# A nanobody against a Glomeraceae SAM domain-containing protein

The starting design was a nanobody seated across the helices and N-terminal segment of its target, a SAM domain-containing protein from Glomeraceae. All structures and binding outcomes here were computed, not measured.

Target sequence: MSEIIHYDTEELISYLRVHDDLQQLIEEDFDIIRKERITGRSFLKLTEEKLRSYGMKGGPASDLADFVESLREKLGINSR

Starting nanobody, numbered sequentially: QVQLVESGGGLVQAGGSLRLSCAASGFTSSIKALHWYRQAPGKEREWVAAIRTGDGITHYADSVKGRFTISRDNAKNTVYLQMNSLKPEDTAVYYCNVFELLSLFVANWYWGQGTQVTVSA

The binder's CDR3 ran along the target's N-terminus, with Leu104 and Phe105 reaching target Leu71 and Lys74. Binder Phe99 rested against target Tyr15 and Val18, and binder Trp109 against target Tyr7 and Glu11. CDR2 faced a polar patch formed by target Arg17, Asp20 and Glu27.

## Trial 1

Arg52Met, in CDR2, was predicted to bind less well than the starting design. Arginine had formed a salt bridge with target Asp20 and a hydrogen bond to the backbone of target Arg17. Methionine merely leaned on Arg17, suggesting that the polar bonds mattered.

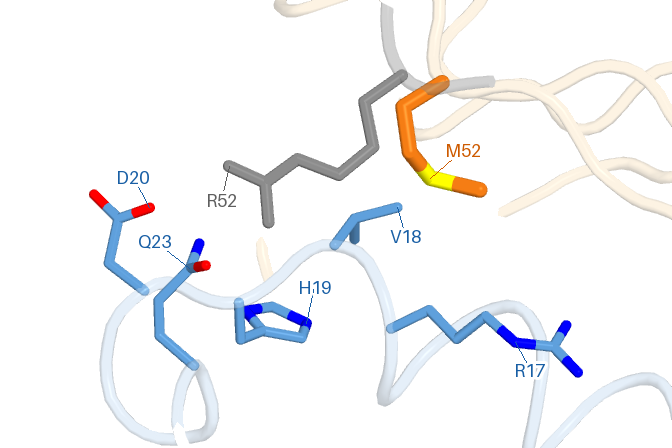
Arg52Met, with the old side chain gray, the new one orange, and target residues including Arg17 and Asp20 blue. These views use one predicted model apiece and draw its polar contacts as dashes; the text counts only contacts that most of the models share.

## Trial 2

Predicted affinity was roughly maintained after Phe105Leu, in CDR3, and the starting design remained the current lead. Leucine kept contact with target Leu75 but lost target Ile4, Tyr7, Leu71 and Lys74. The aromatic ring therefore appeared dispensable, despite its reach.

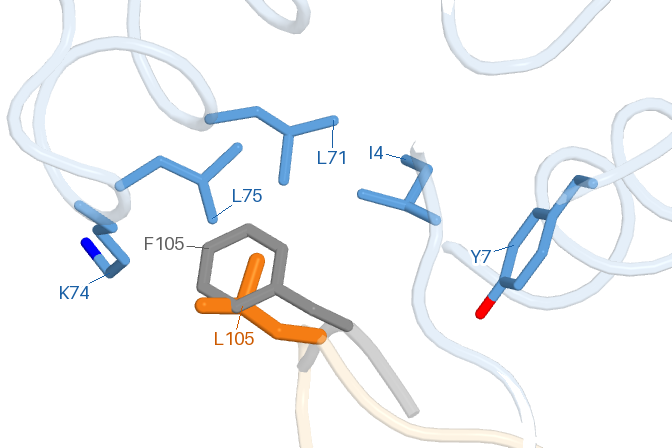
Phe105Leu beside target Ile4, Leu71 and Leu75.

## Trial 3

Phe105Glu was modelled as a much weaker binder than the current lead. Glutamate preserved the backbone hydrogen bonds but gave up packing against target Ile4, Leu71 and Lys74. Leucine had shed that packing harmlessly, so the cost may have come from where the carboxylate sat, or from binder Trp109 losing its hydrogen bond to target Ser14.

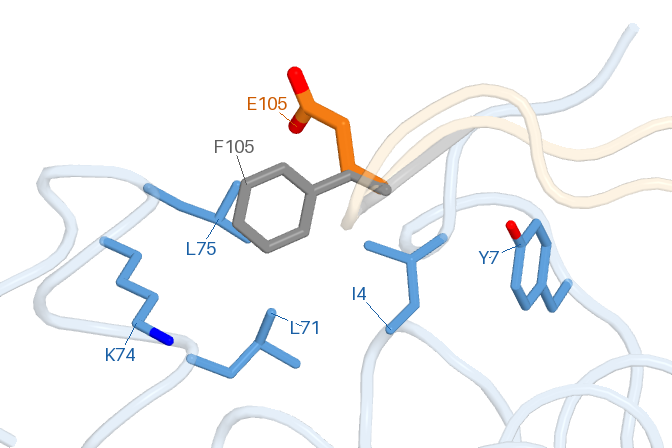
Phe105Glu beside target Ile4, Lys74 and Leu75.

## Trial 4

With Ile57Ser and Phe105Leu together, computed binding strength shrank sharply. Leu105 again touched target Leu75, while neither residue at CDR2 position 57 held a steady target contact. Since Phe105Leu alone had been neutral, the serine or the pairing was implicated, though the contacts offered no clear reason.

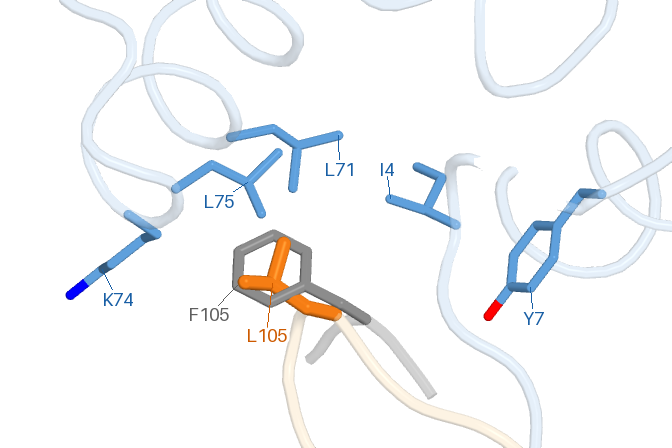
Phe105Leu among target Ile4, Tyr7 and Leu75.

## Trial 5

Arg52Trp greatly reduced predicted binding. Where arginine had bonded to target Arg17 and Asp20, the variant could not be placed reliably. A bulky, neutral indole cannot form a salt bridge and probably suited this patch poorly.

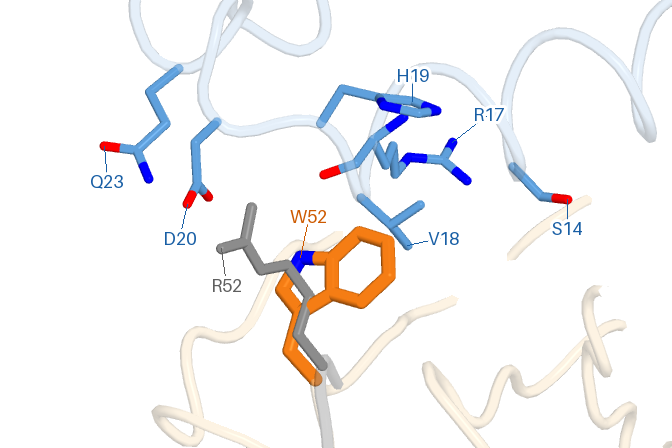
Arg52Trp laid onto the earlier design's pose, near target Arg17 and Asp20.

## Trial 6

The prediction placed Ala107Glu far below the current lead. This CDR3 alanine had paired backbone to backbone with target Ser2, whereas the variant had no dependable binding geometry. Such close pairing may favor a small side chain.

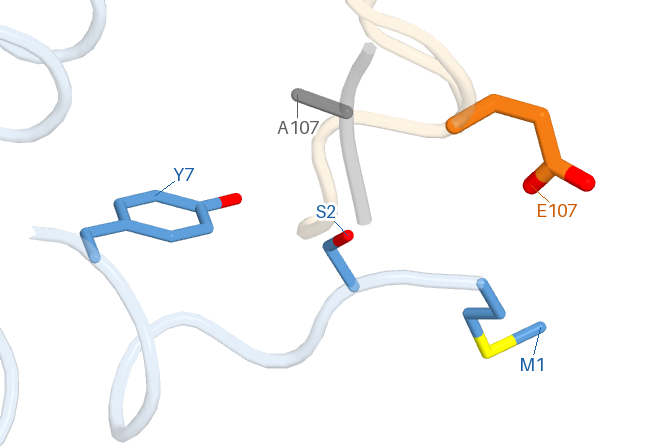
Ala107Glu near target Met1, Ser2 and Tyr7.

## Trial 7

Following His59Phe and Ala107Tyr, expected affinity decreased. In CDR2, Phe59 lay against target Arg17 and Glu27 but could not reproduce histidine's hydrogen bond to the latter. Tyr107 exchanged the backbone bond with target Ser2 for contacts with target Tyr7 and Glu11, and binder Arg52 lost its salt bridge. Either substitution could have been responsible.

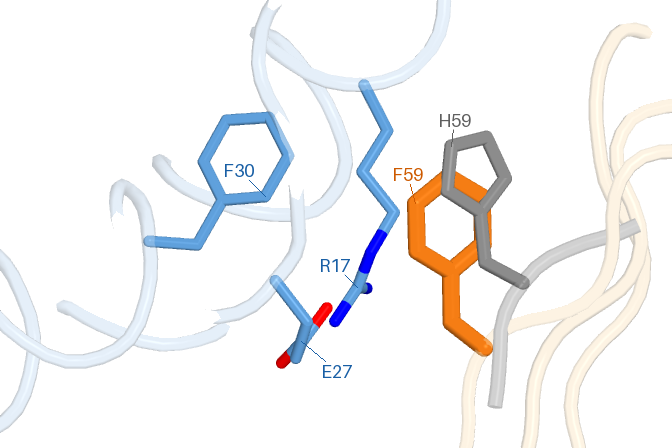
His59Phe beside target Arg17, Glu27 and Phe30.

## Trial 8

Val106Leu gave a stronger predicted binder and became the current lead. Valine, in CDR3, had touched only target Met1, while leucine also reached target Glu3. Its extra carbon plausibly let it cover more of the N-terminal segment.

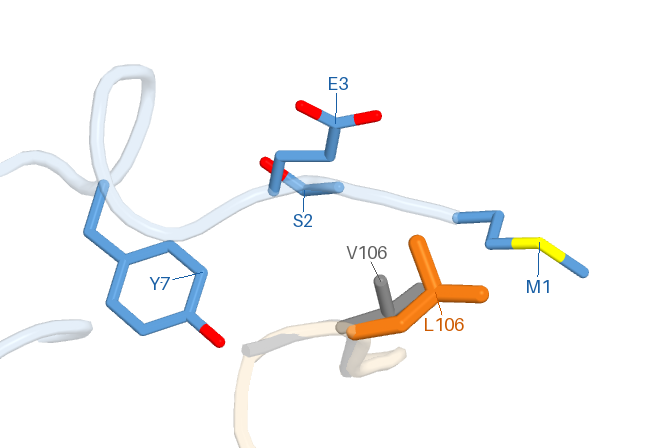
Val106Leu alongside target Met1 and Glu3.

## Trial 9

For Phe99Pro, modelled binding strength fell steeply. The CDR3 ring had packed against target Tyr15 and Val18, whereas proline only grazed target Ser14 and Val18. Binder Arg52, Phe105 and Trp109 also lost polar bonds, suggesting that proline disturbed the wider fit as well as removing hydrophobic surface.

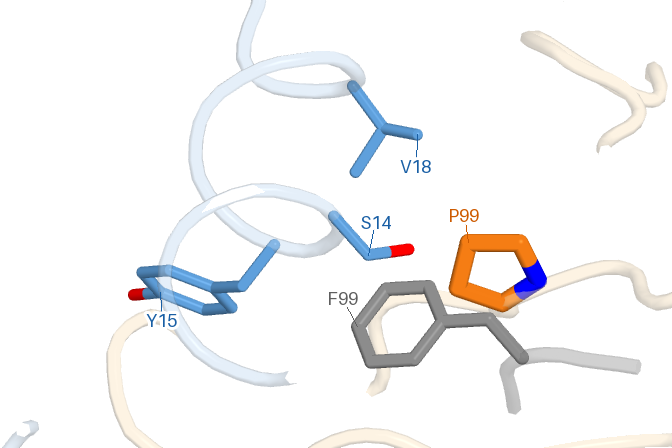
Phe99Pro facing target Ser14, Tyr15 and Val18.

## Trial 10

Lys32Arg, in CDR1, did essentially nothing to predicted binding and was not kept. Arginine retained lysine's packing against target Val18 and added a hydrogen bond to its backbone, which may simply have replaced a bond to water.

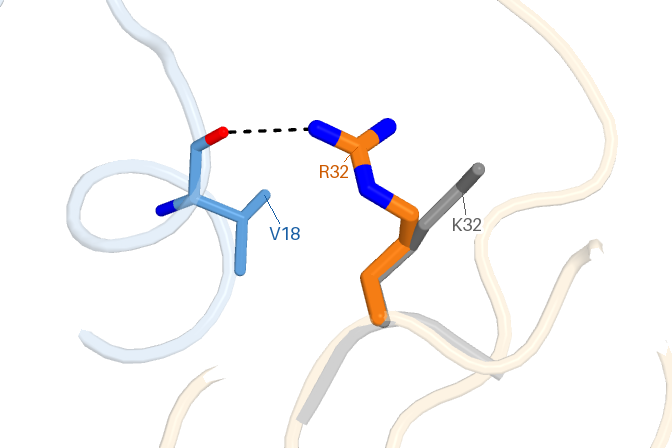
Lys32Arg next to target Val18.

## Trial 11

Gly54Lys was computed to bind better than the current lead and was carried forward. Glycine had made no lasting target contact, but lysine formed a salt bridge with target Asp20. A second positive charge in CDR2 probably complemented this carboxylate, which binder Arg52 already engaged.

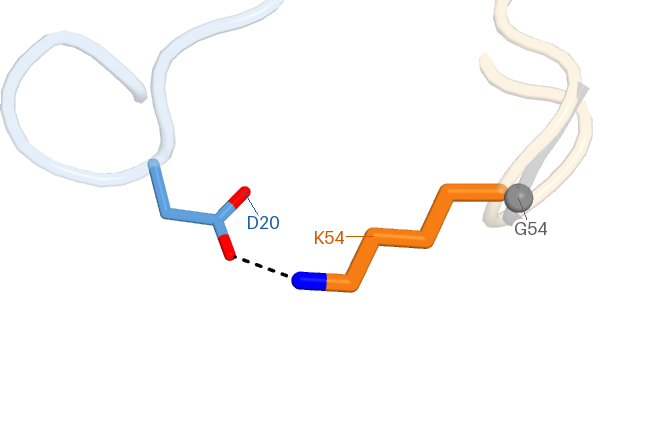
Gly54Lys next to target Asp20.

## Trial 12

After Leu101Ile and Leu104Trp, both in CDR3, predicted affinity decreased greatly. Both leucines had contacted target Tyr15, and Leu104 had also lain against target Leu71 and Lys74. The variant's placement was uncertain. Altered branching or added bulk may have spoiled the fit, but neither was tested alone.

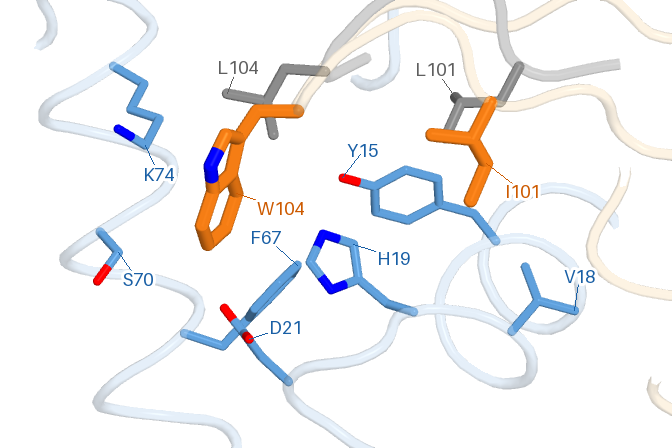
Leu101Ile and Leu104Trp near target Tyr15, Phe67 and Lys74.

## Trial 13

Phe105Leu with Leu106Val made a weaker binder in the model. Leu105 kept target Leu75 but lost target Ile4 and Tyr7, and Val106 no longer reached target Glu3. The earlier single substitutions pointed to the return to valine as the likelier cause.

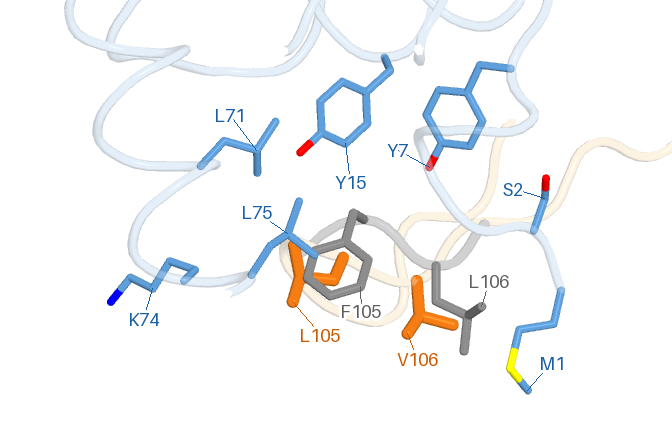
Phe105Leu and Leu106Val near target Met1, Tyr7 and Leu75.

## Trial 14

With Lys54Arg and Ala107Ser, expected binding strength dropped sharply. Arg54 preserved the salt bridge to target Asp20. Ser107 kept alanine's contacts and added a hydrogen bond to target Tyr7, while binder Phe105 lost its own bond to that residue. These modest shifts did not explain so large a loss.

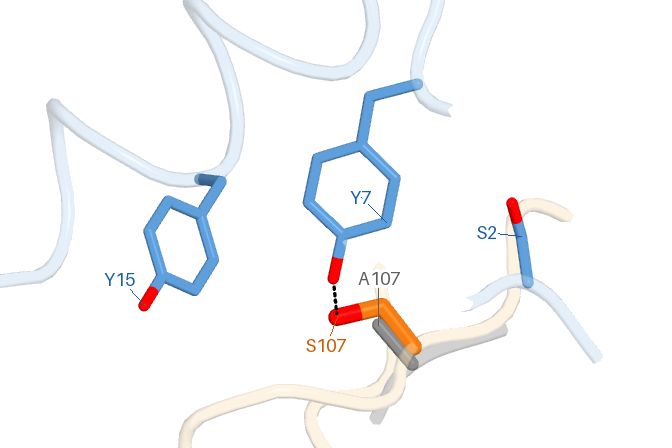
Ala107Ser beside target Ser2, Tyr7 and Tyr15.

## Trial 15

Ile57Arg with Phe105Asp improved predicted binding, and both entered the current lead. Unlike isoleucine, the long Arg57 reached target Gln23, packing against it and hydrogen bonding to its backbone. Asp105 retained contacts with target Ile4, Tyr7 and Leu75, although it approached the like charge of target Glu3. Binder Leu104 also gained contact with target Leu75. Neither substitution could be credited separately.

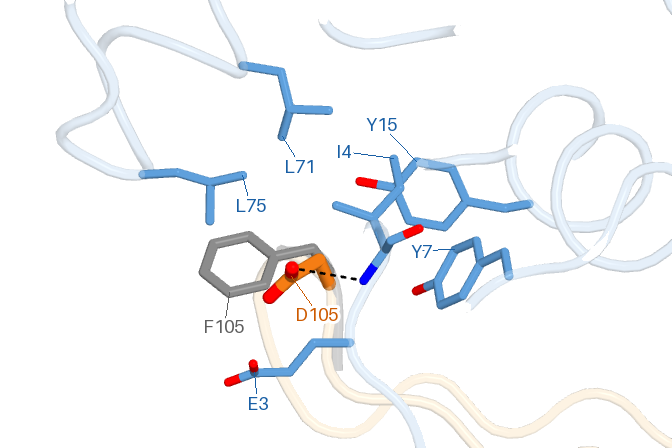
Phe105Asp among target Glu3, Ile4, Tyr7 and Leu75.

## Trial 16

Arg52Gln with Arg57Ala fell far below the current lead in predicted binding. Gln52 rested against target Arg17 without arginine's hydrogen bond or its salt bridge to target Asp20, and Ala57 lost target Gln23. Removing both cationic donors probably loosened CDR2's hold.

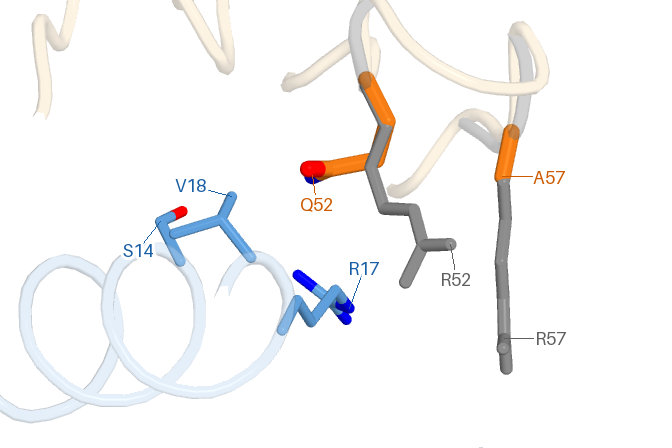
Arg52Gln and Arg57Ala near target Ser14, Arg17 and Val18, with the old binder laid onto the new pose.

## Trial 17

Following Lys32Tyr and Asp105Phe, computed affinity decreased steeply. Tyr32 lost lysine's contact with target Val18. Phe105 still met target Ile4 and Leu75 but lacked aspartate's contacts with target Glu3 and Tyr7. The loss could have arisen at either site.

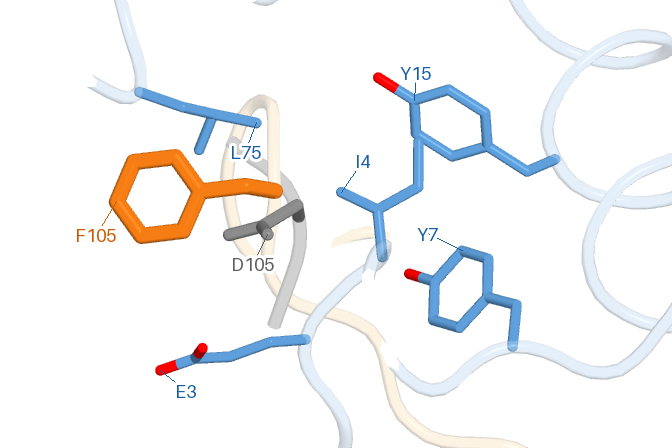
Asp105Phe among target Glu3, Ile4 and Leu75.

## Trial 18

Arg57Tyr was predicted to be a much weaker binder than the current lead. Tyrosine did not hold target Gln23, and binder Arg52 lost its salt bridge to target Asp20. Arginine's flexible reach and hydrogen-bond donors seemed to serve this site better than a rigid ring.

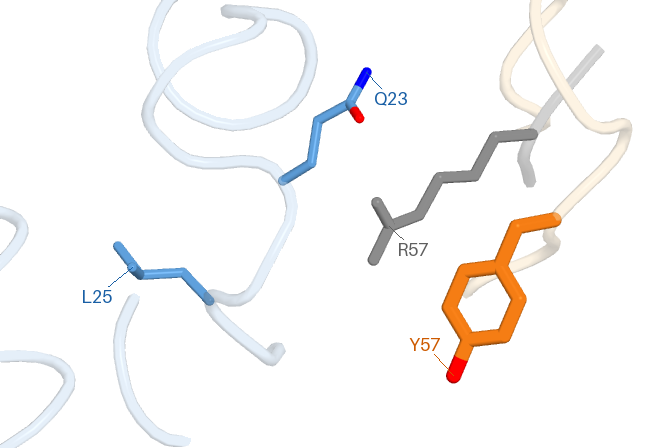
Arg57Tyr near target Gln23 and Leu25.

## The final design

The best design came from trial 15 and carried Gly54Lys, Ile57Arg, Phe105Asp and Val106Leu. It was predicted to bind far better than the starting nanobody, with a confidently modelled interface.

Final sequence: QVQLVESGGGLVQAGGSLRLSCAASGFTSSIKALHWYRQAPGKEREWVAAIRTKDGRTHYADSVKGRFTISRDNAKNTVYLQMNSLKPEDTAVYYCNVFELLSLDLANWYWGQGTQVTVSA

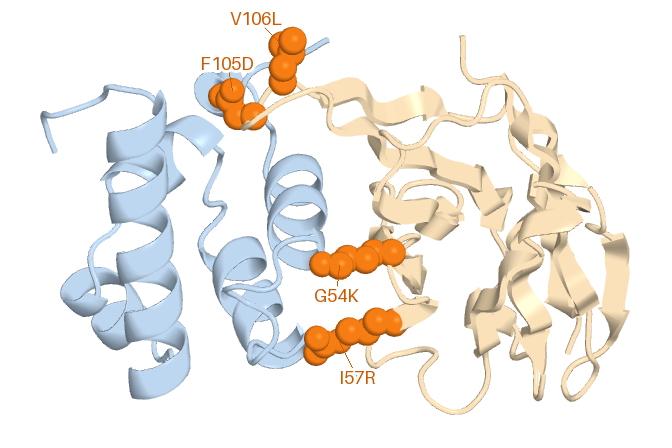
The final complex, with the target pale blue, the binder pale orange and side chains that differ from the start as orange spheres.

## What this target wants from a binder

The predictions favored long, positively charged side chains in CDR2: Arg52 and Lys54 at target Asp20, and Arg57 at target Gln23. Every variant that replaced either arginine with a neutral residue fared worse.

In CDR3 they favored hydrophobic packing, with Phe99 against target Tyr15 and Val18, and leucine over valine at binder position 106, beside target Met1. Binder Leu101, Leu104 and the small Ala107 were best left alone, although much of that evidence came from paired substitutions. Binder position 105 needed no aromatic ring, but charge alone did not define its preference: leucine was tolerated, glutamate was strongly disfavored, and aspartate succeeded alongside Arg57.

The predictions argued against proline at binder position 99 and glutamate at 107. They also cautioned against assuming that an added hydrogen bond helps, since the one made by binder Arg32 left modelled binding about the same.